# Shaping a nanobody against a bacterial DUF2200 protein

The target is a bacterial DUF2200 domain-containing protein.

Target sequence: MEKHRIYSVSVASVYPHYVAKAEKKGRTKAEVDEIICWLTGYGPQALDDQLAKNTSLENFFAQAPRMNPSRSLITGVICGVRVEEIQDTTMREIRYLDKLIDELAKGKAMDKILRK

Starting nanobody: QVQLVESGGGMVQPGGSLRLSCAASGFAFSWFSMSWVRRAPGKGPEWVSYINHNGSYIDYADSVKGRFTISRDNAKNTLYLQMNSLKPEDTALYYCAREAYTKDGLEIAIWGQGTQVTVSS

Modelled complex:
Amino acid sequence: MEKHRIYSVSVASVYPHYVAKAEKKGRTKAEVDEIICWLTGYGPQALDDQLAKNTSLENFFAQAPRMNPSRSLITGVICGVRVEEIQDTTMREIRYLDKLIDELAKGKAMDKILRK
Amino acid sequence: QVQLVESGGGMVQPGGSLRLSCAASGFAFSWFSMSWVRRAPGKGPEWVSYINHNGSYIDYADSVKGRFTISRDNAKNTLYLQMNSLKPEDTALYYCAREAYTKDGLEIAIWGQGTQVTVSS
């Protein structure tokens, strides 16, 4: 199944895509990192450690210190699906992150991206 | 710059074996999932096999399961495809491909030039 491949992909291979997407629109790596840390509860050093270990996306979210409960307020379309309608937990966490980075690239203010 | 160079193709009789290699340079090979894709005459590209960055997840097209084995050596920046019990329908140009995360998920972003495999009696 195609979605199972995504679970096994290294977060280190995905992270440069997020940074590049943000920087093309004048946003920063620091803002990307802040979004990831907000979503997952990783601190900056812990995030760097996970990238250096080539942790899979599935394990990256499974090992997160505290997935932010306000992530349930994230709604809208990303990758052709409405994020709030995704049933599979791992896919939903991946698409939450995709959605937040997309909002950053589209110019949304950080205080609106980081749901209360 | 980023390069993927396939080798090991050739002509074999049905039932024979070949081992394809793909030498990667210009990027952090050990970070990326890789695939083999083939293009037979008169057909579009057909995905053959997939391996994630550390080899913990491997998948094959039904048409090659049990006959082909994908592997990688991250220390040598090389991807392999061991092809056994070859059939005439395996005749194709075989490409090494780097998968990349995009807006539509995991997709093939970079291709090699291909190596020809011909299986005929």

Every structure and binding effect here is a computed prediction, and nothing has been measured.

## The CDR3 contacts

Problem: What does Leu106Arg do in the nanobody's CDR3 loop?

Solution: Computed binding goes down, so the starting design remains the reference, our best so far. Leu106 rests against target Arg5 and Val9, whereas this candidate has no reliable placement. Arginine probably spoils a hydrophobic contact and brings like charges together.

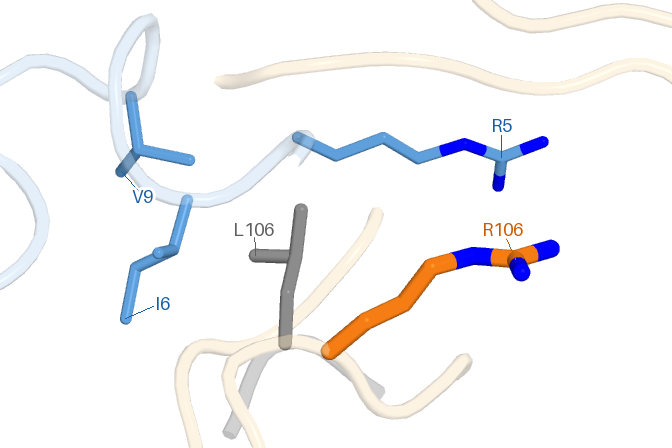
Leu106Arg near target Arg5, Ile6 and Val9, with the old side chain gray, the new one orange and the target blue. In every panel, a dashed line is a polar contact in that particular model; a bond that most other predictions lack is treated as absent in the text.

Problem: How does Tyr101Arg fare in the same loop?

Solution: It is predicted to be harmful. Tyr101 nestles among target Ile6, Val14, His17 and Tyr18 and hydrogen-bonds to Arg95 and Asp98. Arginine leaves the binding mode uncertain, perhaps because a flexible, charged chain fills this partly hydrophobic pocket poorly.

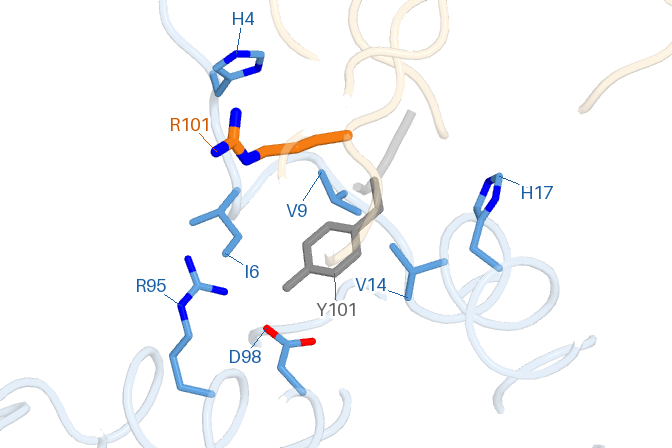
Tyr101Arg among target Ile6, Val14, His17, Arg95 and Asp98.

## The edges of CDR1 and CDR3

Problem: What follows from Trp31Ser in CDR1?

Solution: Computed binding rises sharply, and this candidate becomes the reference. Tryptophan leans on target Ala12. Serine gives that up, keeps the backbone hydrogen bond to target Ser10 and adds a bond to target Asn54, suggesting that a small polar group fits better. The gain comes even though binder Glu99 loses its salt bridge to target Arg5.

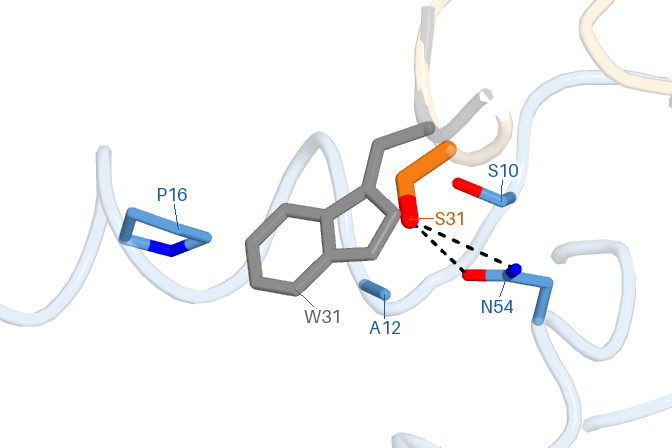
Trp31Ser beside target Ser10, Ala12 and Asn54.

Problem: What happens when Lys103Gly removes a CDR3 side chain?

Solution: The substitution is predicted to stabilize the complex and is carried forward. Lysine pairs with target Asp102 but sits near the target's positive Lys21 and Lys106. Glycine only grazes the surface and may relieve that repulsion. Elsewhere, binder Asp104 gains a backbone hydrogen bond to target Arg95, and binder His53 picks up contacts with target Val9 and the Ser10 backbone.

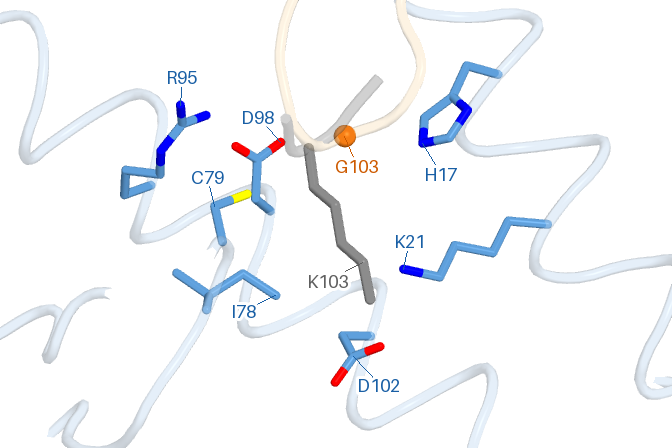
Lys103Gly near target His17, Lys21, Arg95 and Asp102.

## The CDR1 face

Problem: How does CDR1 respond to Ala28Thr/Phe32Tyr/Ser33Tyr?

Solution: The trio is predicted to be very harmful. In the reference, Ala28 has no lasting target contact, Phe32 lies against target Ser13, and Ser33 just brushes target Val9. The candidate cannot be placed with confidence, and this result alone singles out none of the three.

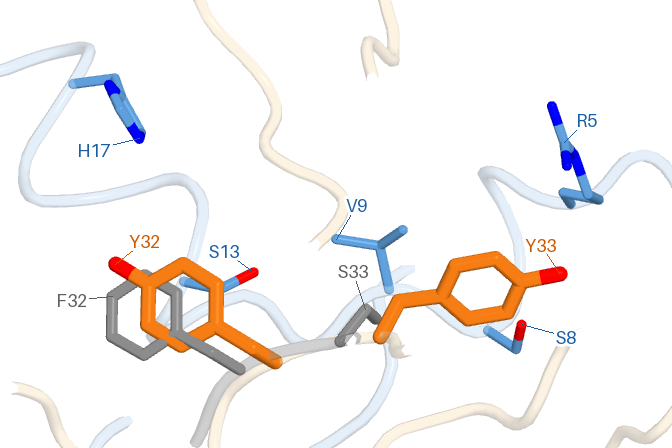
Phe32Tyr and Ser33Tyr with target Arg5, Ser8, Val9 and Ser13.

Problem: What about Ser33Tyr alone?

Solution: Computed binding falls steeply. Serine's light touch on target Val9 gives way to a complex with no clear arrangement. In this background, the loop may be unable to accommodate the larger ring.

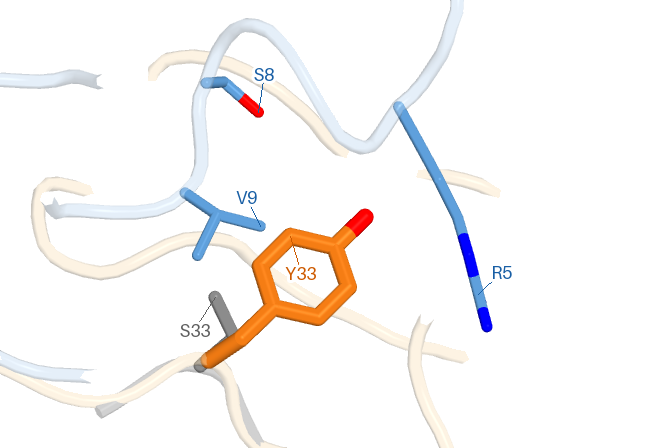
Ser33Tyr beside target Arg5, Ser8 and Val9.

Problem: What does Phe32Tyr/Ser33Tyr/Ala109Asp do across CDR1 and CDR3?

Solution: This combination is predicted to be helpful, and all three substitutions enter the reference. Tyr32 keeps the contact with target Ser13. Tyr33 now lies against target Arg5, Ser8 and Val9 and hydrogen-bonds to the Arg5 backbone. Binder Ser31 adds a backbone bond to target Ser13, binder Glu99 replaces binder Asp59 as the salt-bridge partner of Arg5, and binder His53 loses its recently gained contacts.

Tyr33 evidently depends on its context. Neither alanine nor aspartate at binder position 109 steadily touches the target, so the contacts do not explain the reversal.

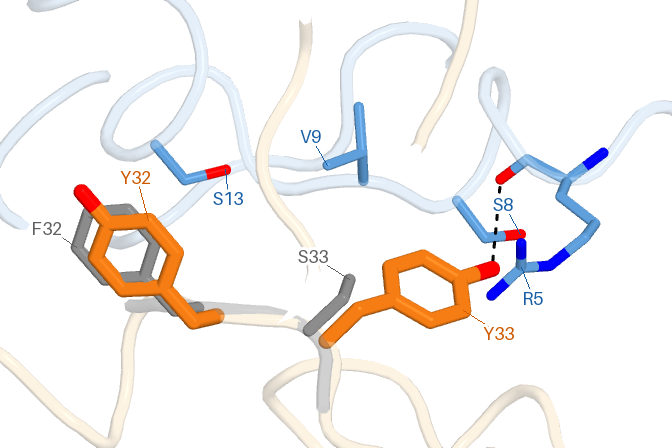
Ser33Tyr and Phe32Tyr with target Arg5, Ser8, Val9 and Ser13.

## Polar and aromatic contacts across the loops

Problem: How does Ser31Ala/Glu99Gly/Tyr101Asp, in CDR1 and CDR3, compare?

Solution: It is predicted to destabilize the complex severely, and no dependable binding mode emerges. It removes the hydroxyl that bonds to target Asn54, the charge that pairs with target Arg5 and the ring that fills the pocket. Any of these losses could contribute.

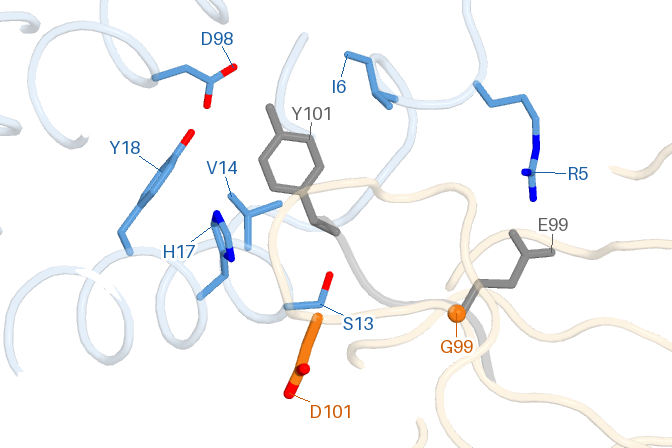
Tyr101Asp and Glu99Gly laid onto the reference pose, near target Arg5, Val14, Tyr18 and Asp98.

Problem: What is the effect of His53Gln in CDR2?

Solution: Computed binding drops a long way. Histidine sits against target Ser10 and Asn54 and hydrogen-bonds to the Asn54 backbone. Glutamine can also form hydrogen bonds, yet this candidate finds no convincing fit, so the flat ring's shape probably matters.

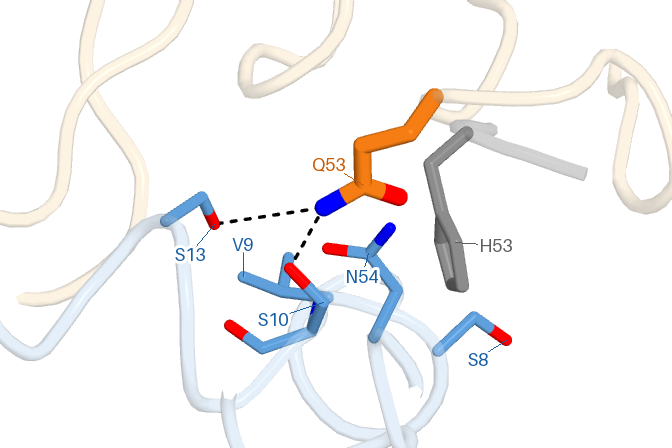
His53Gln near target Val9, Ser10 and Asn54.

Problem: Where does Ser31Asn/Glu99Arg/Gly103Ser, in CDR1 and CDR3, lead?

Solution: The predicted harm is large, and the nanobody's placement becomes uncertain. Asparagine lengthens the side chain that bonds to target Asn54, arginine reverses the charge facing target Arg5, and serine adds bulk where glycine's backbone bonds to target Arg95. Repulsion is plausible, but the effects cannot be separated.

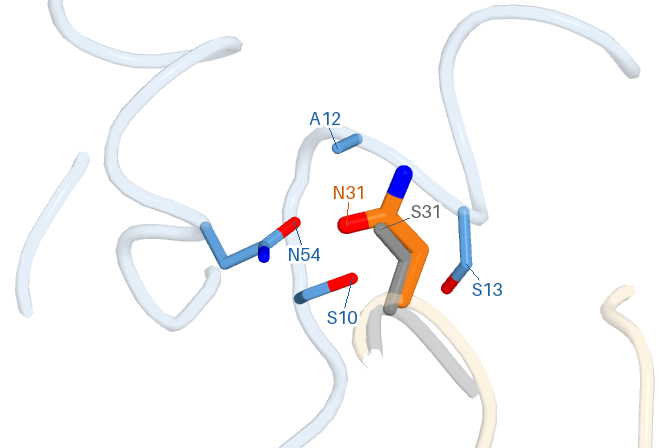
Ser31Asn overlaid on the reference pose, beside target Ser10, Ser13 and Asn54.

Problem: What does Tyr101Leu do in CDR3?

Solution: It strongly destabilizes the modelled complex, leaving no trustworthy geometry. Leucine is hydrophobic, like target Ile6 and Val14, but cannot reproduce tyrosine's hydrogen bonds to target Arg95 and Asp98. Hydrophobicity alone appears insufficient.

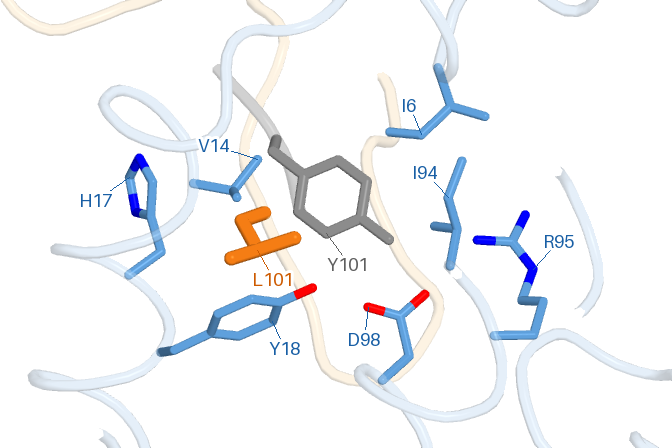
Tyr101Leu among target Ile6, Val14, Tyr18, Arg95 and Asp98.

## CDR2 and its neighbouring loops

Problem: How does CDR2 take Asn52Ile?

Solution: Computed binding goes far down. Asparagine hydrogen-bonds to the backbone of target Ser8, while the isoleucine candidate has no well-defined position. A branched, nonpolar side chain likely leaves that backbone group without a partner.

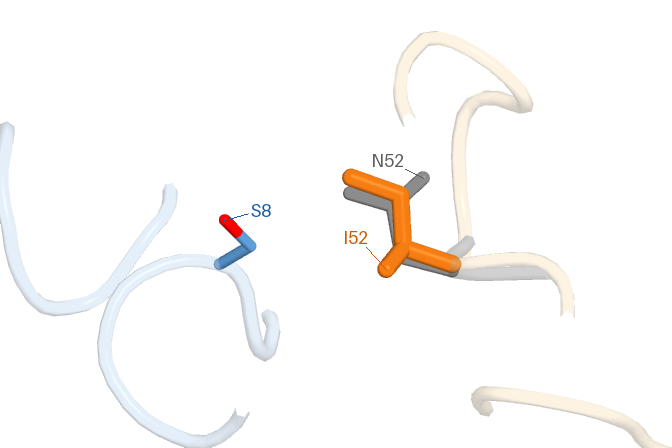
Asn52Ile placed on the reference pose beside target Ser8.

Problem: And Tyr50Phe/Asn52Trp/Gly105Tyr, spanning CDR2 and CDR3?

Solution: Together they are predicted to be highly harmful. In the reference, Tyr50 touches target Arg5, Asn52 bonds to target Ser8, and Gly105 skims target Ile6. The candidate's contacts cannot be read reliably. Two added rings may crowd the interface, although no substitution is isolated.

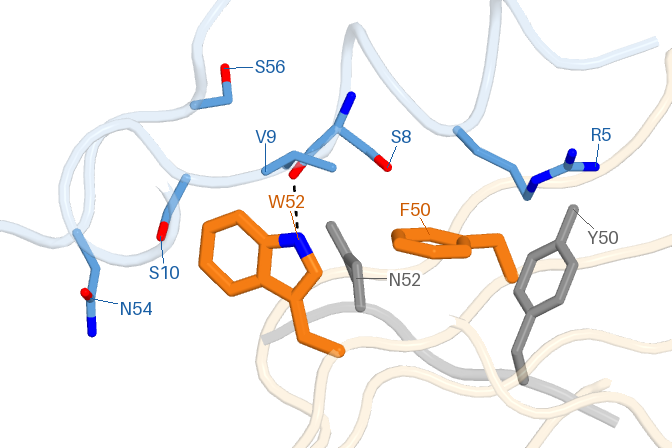
Asn52Trp and Tyr50Phe near target Arg5, Ser8 and Ser10.

Problem: What comes of His53Gln/Tyr101Gln/Gly103Arg in the same two loops?

Solution: A major loss of binding is predicted, with no settled orientation. The rings facing target Asn54 and the pocket both disappear, and a positive charge arrives where glycine bonds to target Arg95. His53Gln is already very harmful alone in the predictions, so the others' share is unclear.

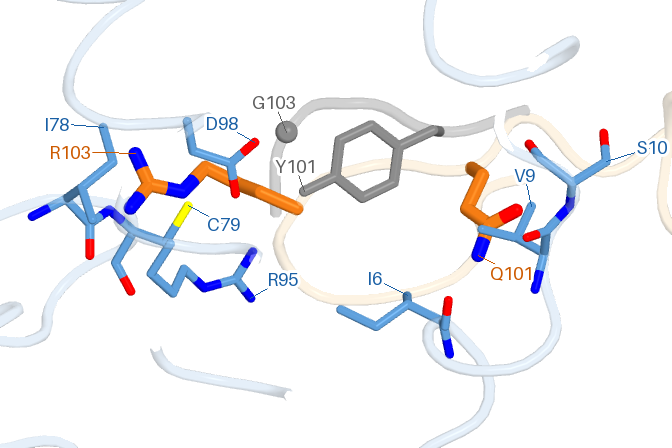
Tyr101Gln and Gly103Arg superimposed on the reference pose, near target Ile6, Cys79, Arg95 and Asp98.

## The rim of the interface

Problem: How does Ser31Ile/Tyr57Asp/Thr102Ser, with one substitution per loop, perform?

Solution: Computed binding decreases. Ile31 touches target Ala12 and Ser13 and keeps the backbone bond to Ser10, but the hydrogen bonds to Ser13 and Asn54 vanish. Tyr57 covers target Lys3, Arg5 and Ser8 and bonds to the Lys3 backbone, whereas Asp57 reaches only Ser8. Binder position 102 grazes target His17 either way, so the other two changes are likelier causes.

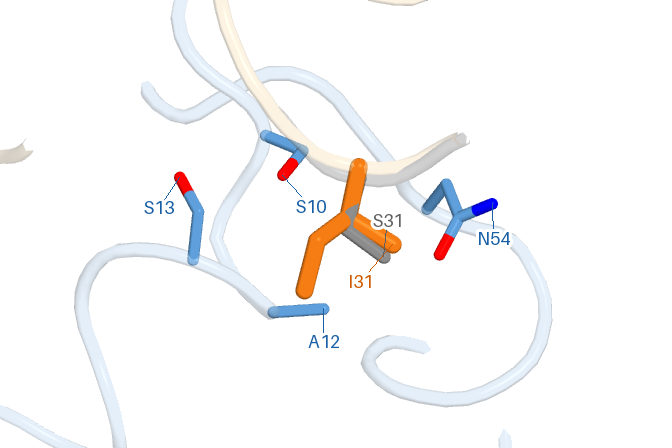
Ser31Ile with target Ser10, Ala12, Ser13 and Asn54.

Problem: What if the CDR3 substitution differs, giving Ser31Ile/Tyr57Asp/Asp104Arg?

Solution: This set is also predicted to destabilize the complex relative to the reference. Ile31 and Asp57 behave as before, and binder His53 no longer rests against target Asn54. Arg104 keeps the backbone bond to target Arg95 and adds contact with target Cys79, while binder Asp59 is no longer near the like-charged target Glu2. These apparent benefits seem too small to offset the losses.

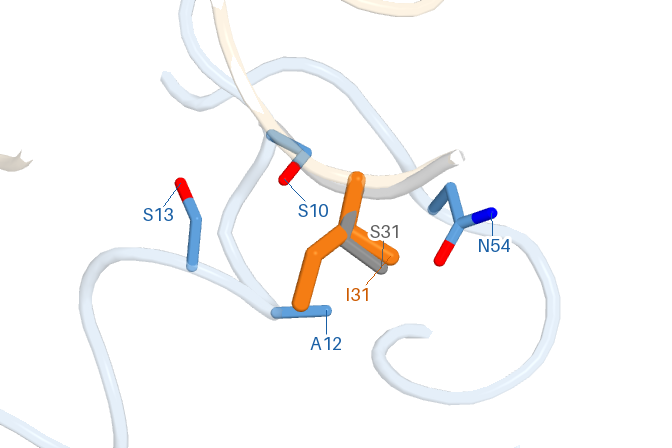
Ser31Ile in this candidate, beside target Ser10, Ala12, Ser13 and Asn54.

## The pocket around CDR3

Problem: What does Tyr101Gln do by itself?

Solution: Computed binding plunges, and the bound arrangement is unresolved. Glutamine offers hydrogen-bonding groups but presumably lacks the surface and reach to lie against target Val14 and Tyr18 while bonding to Arg95 and Asp98.

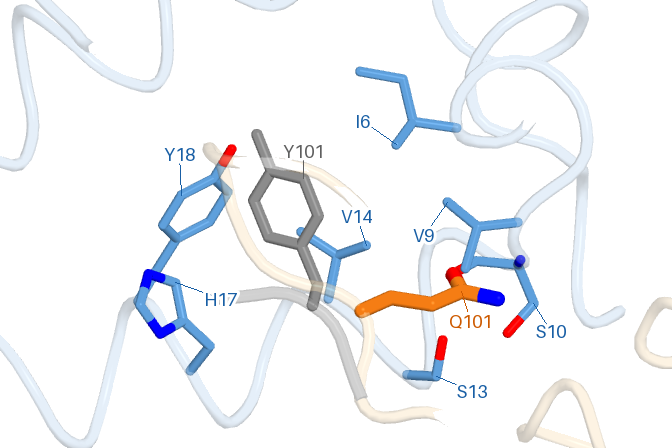
Tyr101Gln laid onto the reference pose, among target Ile6, Val14, His17 and Tyr18.

Problem: How does CDR3 respond to Glu99Trp/Tyr101Val/Gly103Thr?

Solution: The prediction is strong destabilization, without a credible placement. Tryptophan cannot form the salt bridge to target Arg5, valine is much shorter than the pocket's tyrosine, and threonine may restrict the backbone that bonds to target Arg95. Their individual costs are unknown.

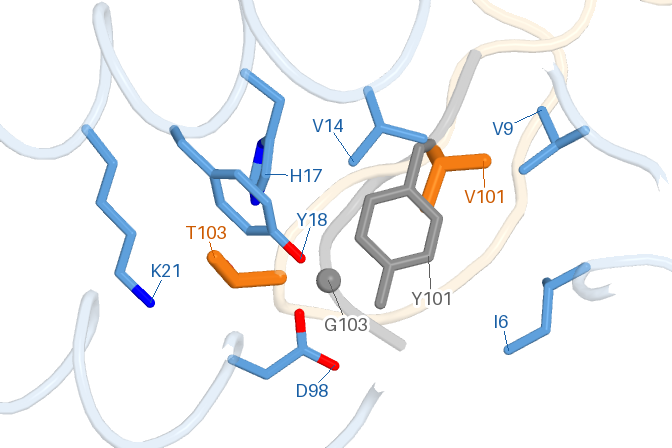
Tyr101Val and Gly103Thr overlaid on the reference pose, near target Val14, His17, Tyr18 and Asp98.

## What this target wants from a binder

The best design overall carries Trp31Ser/Phe32Tyr/Ser33Tyr/Lys103Gly/Ala109Asp. Its computed binding is far better than the starting design's, and its interface is predicted with confidence.

Final sequence: QVQLVESGGGMVQPGGSLRLSCAASGFAFSSYYMSWVRRAPGKGPEWVSYINHNGSYIDYADSVKGRFTISRDNAKNTLYLQMNSLKPEDTALYYCAREAYTGDGLEIDIWGQGTQVTVSS

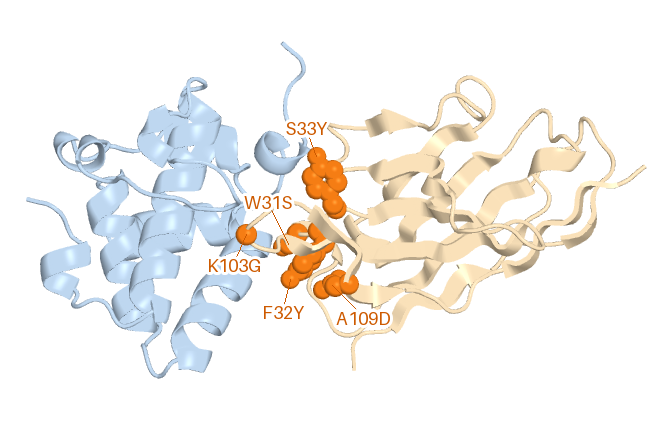
The whole complex, with the target pale blue, the binder pale orange and side chains that differ from the start as orange spheres.

The predictions favor tyrosine at binder position 101, where one side chain supplies both aromatic packing and hydrogen bonds. Arginine, leucine and glutamine each fall short there. They also favor a hydrogen-bonding Asn52, the His53 ring and a hydrophobic Leu106. At the edges, they prefer small residues: Ser31 over tryptophan and Gly103 over lysine.

Around target Arg5, the favored design gathers binder Tyr33, Tyr50, Tyr57 and the acidic Glu99, though the support for these comes from contacts and combined substitutions. Tyr33 appears in an improved candidate only alongside Tyr32 and Asp109, so those three are best kept together.

The predictions argue against positive charge facing target Arg5, a bulky nonpolar residue at binder position 52, and giving up the rings at binder positions 53 and 101.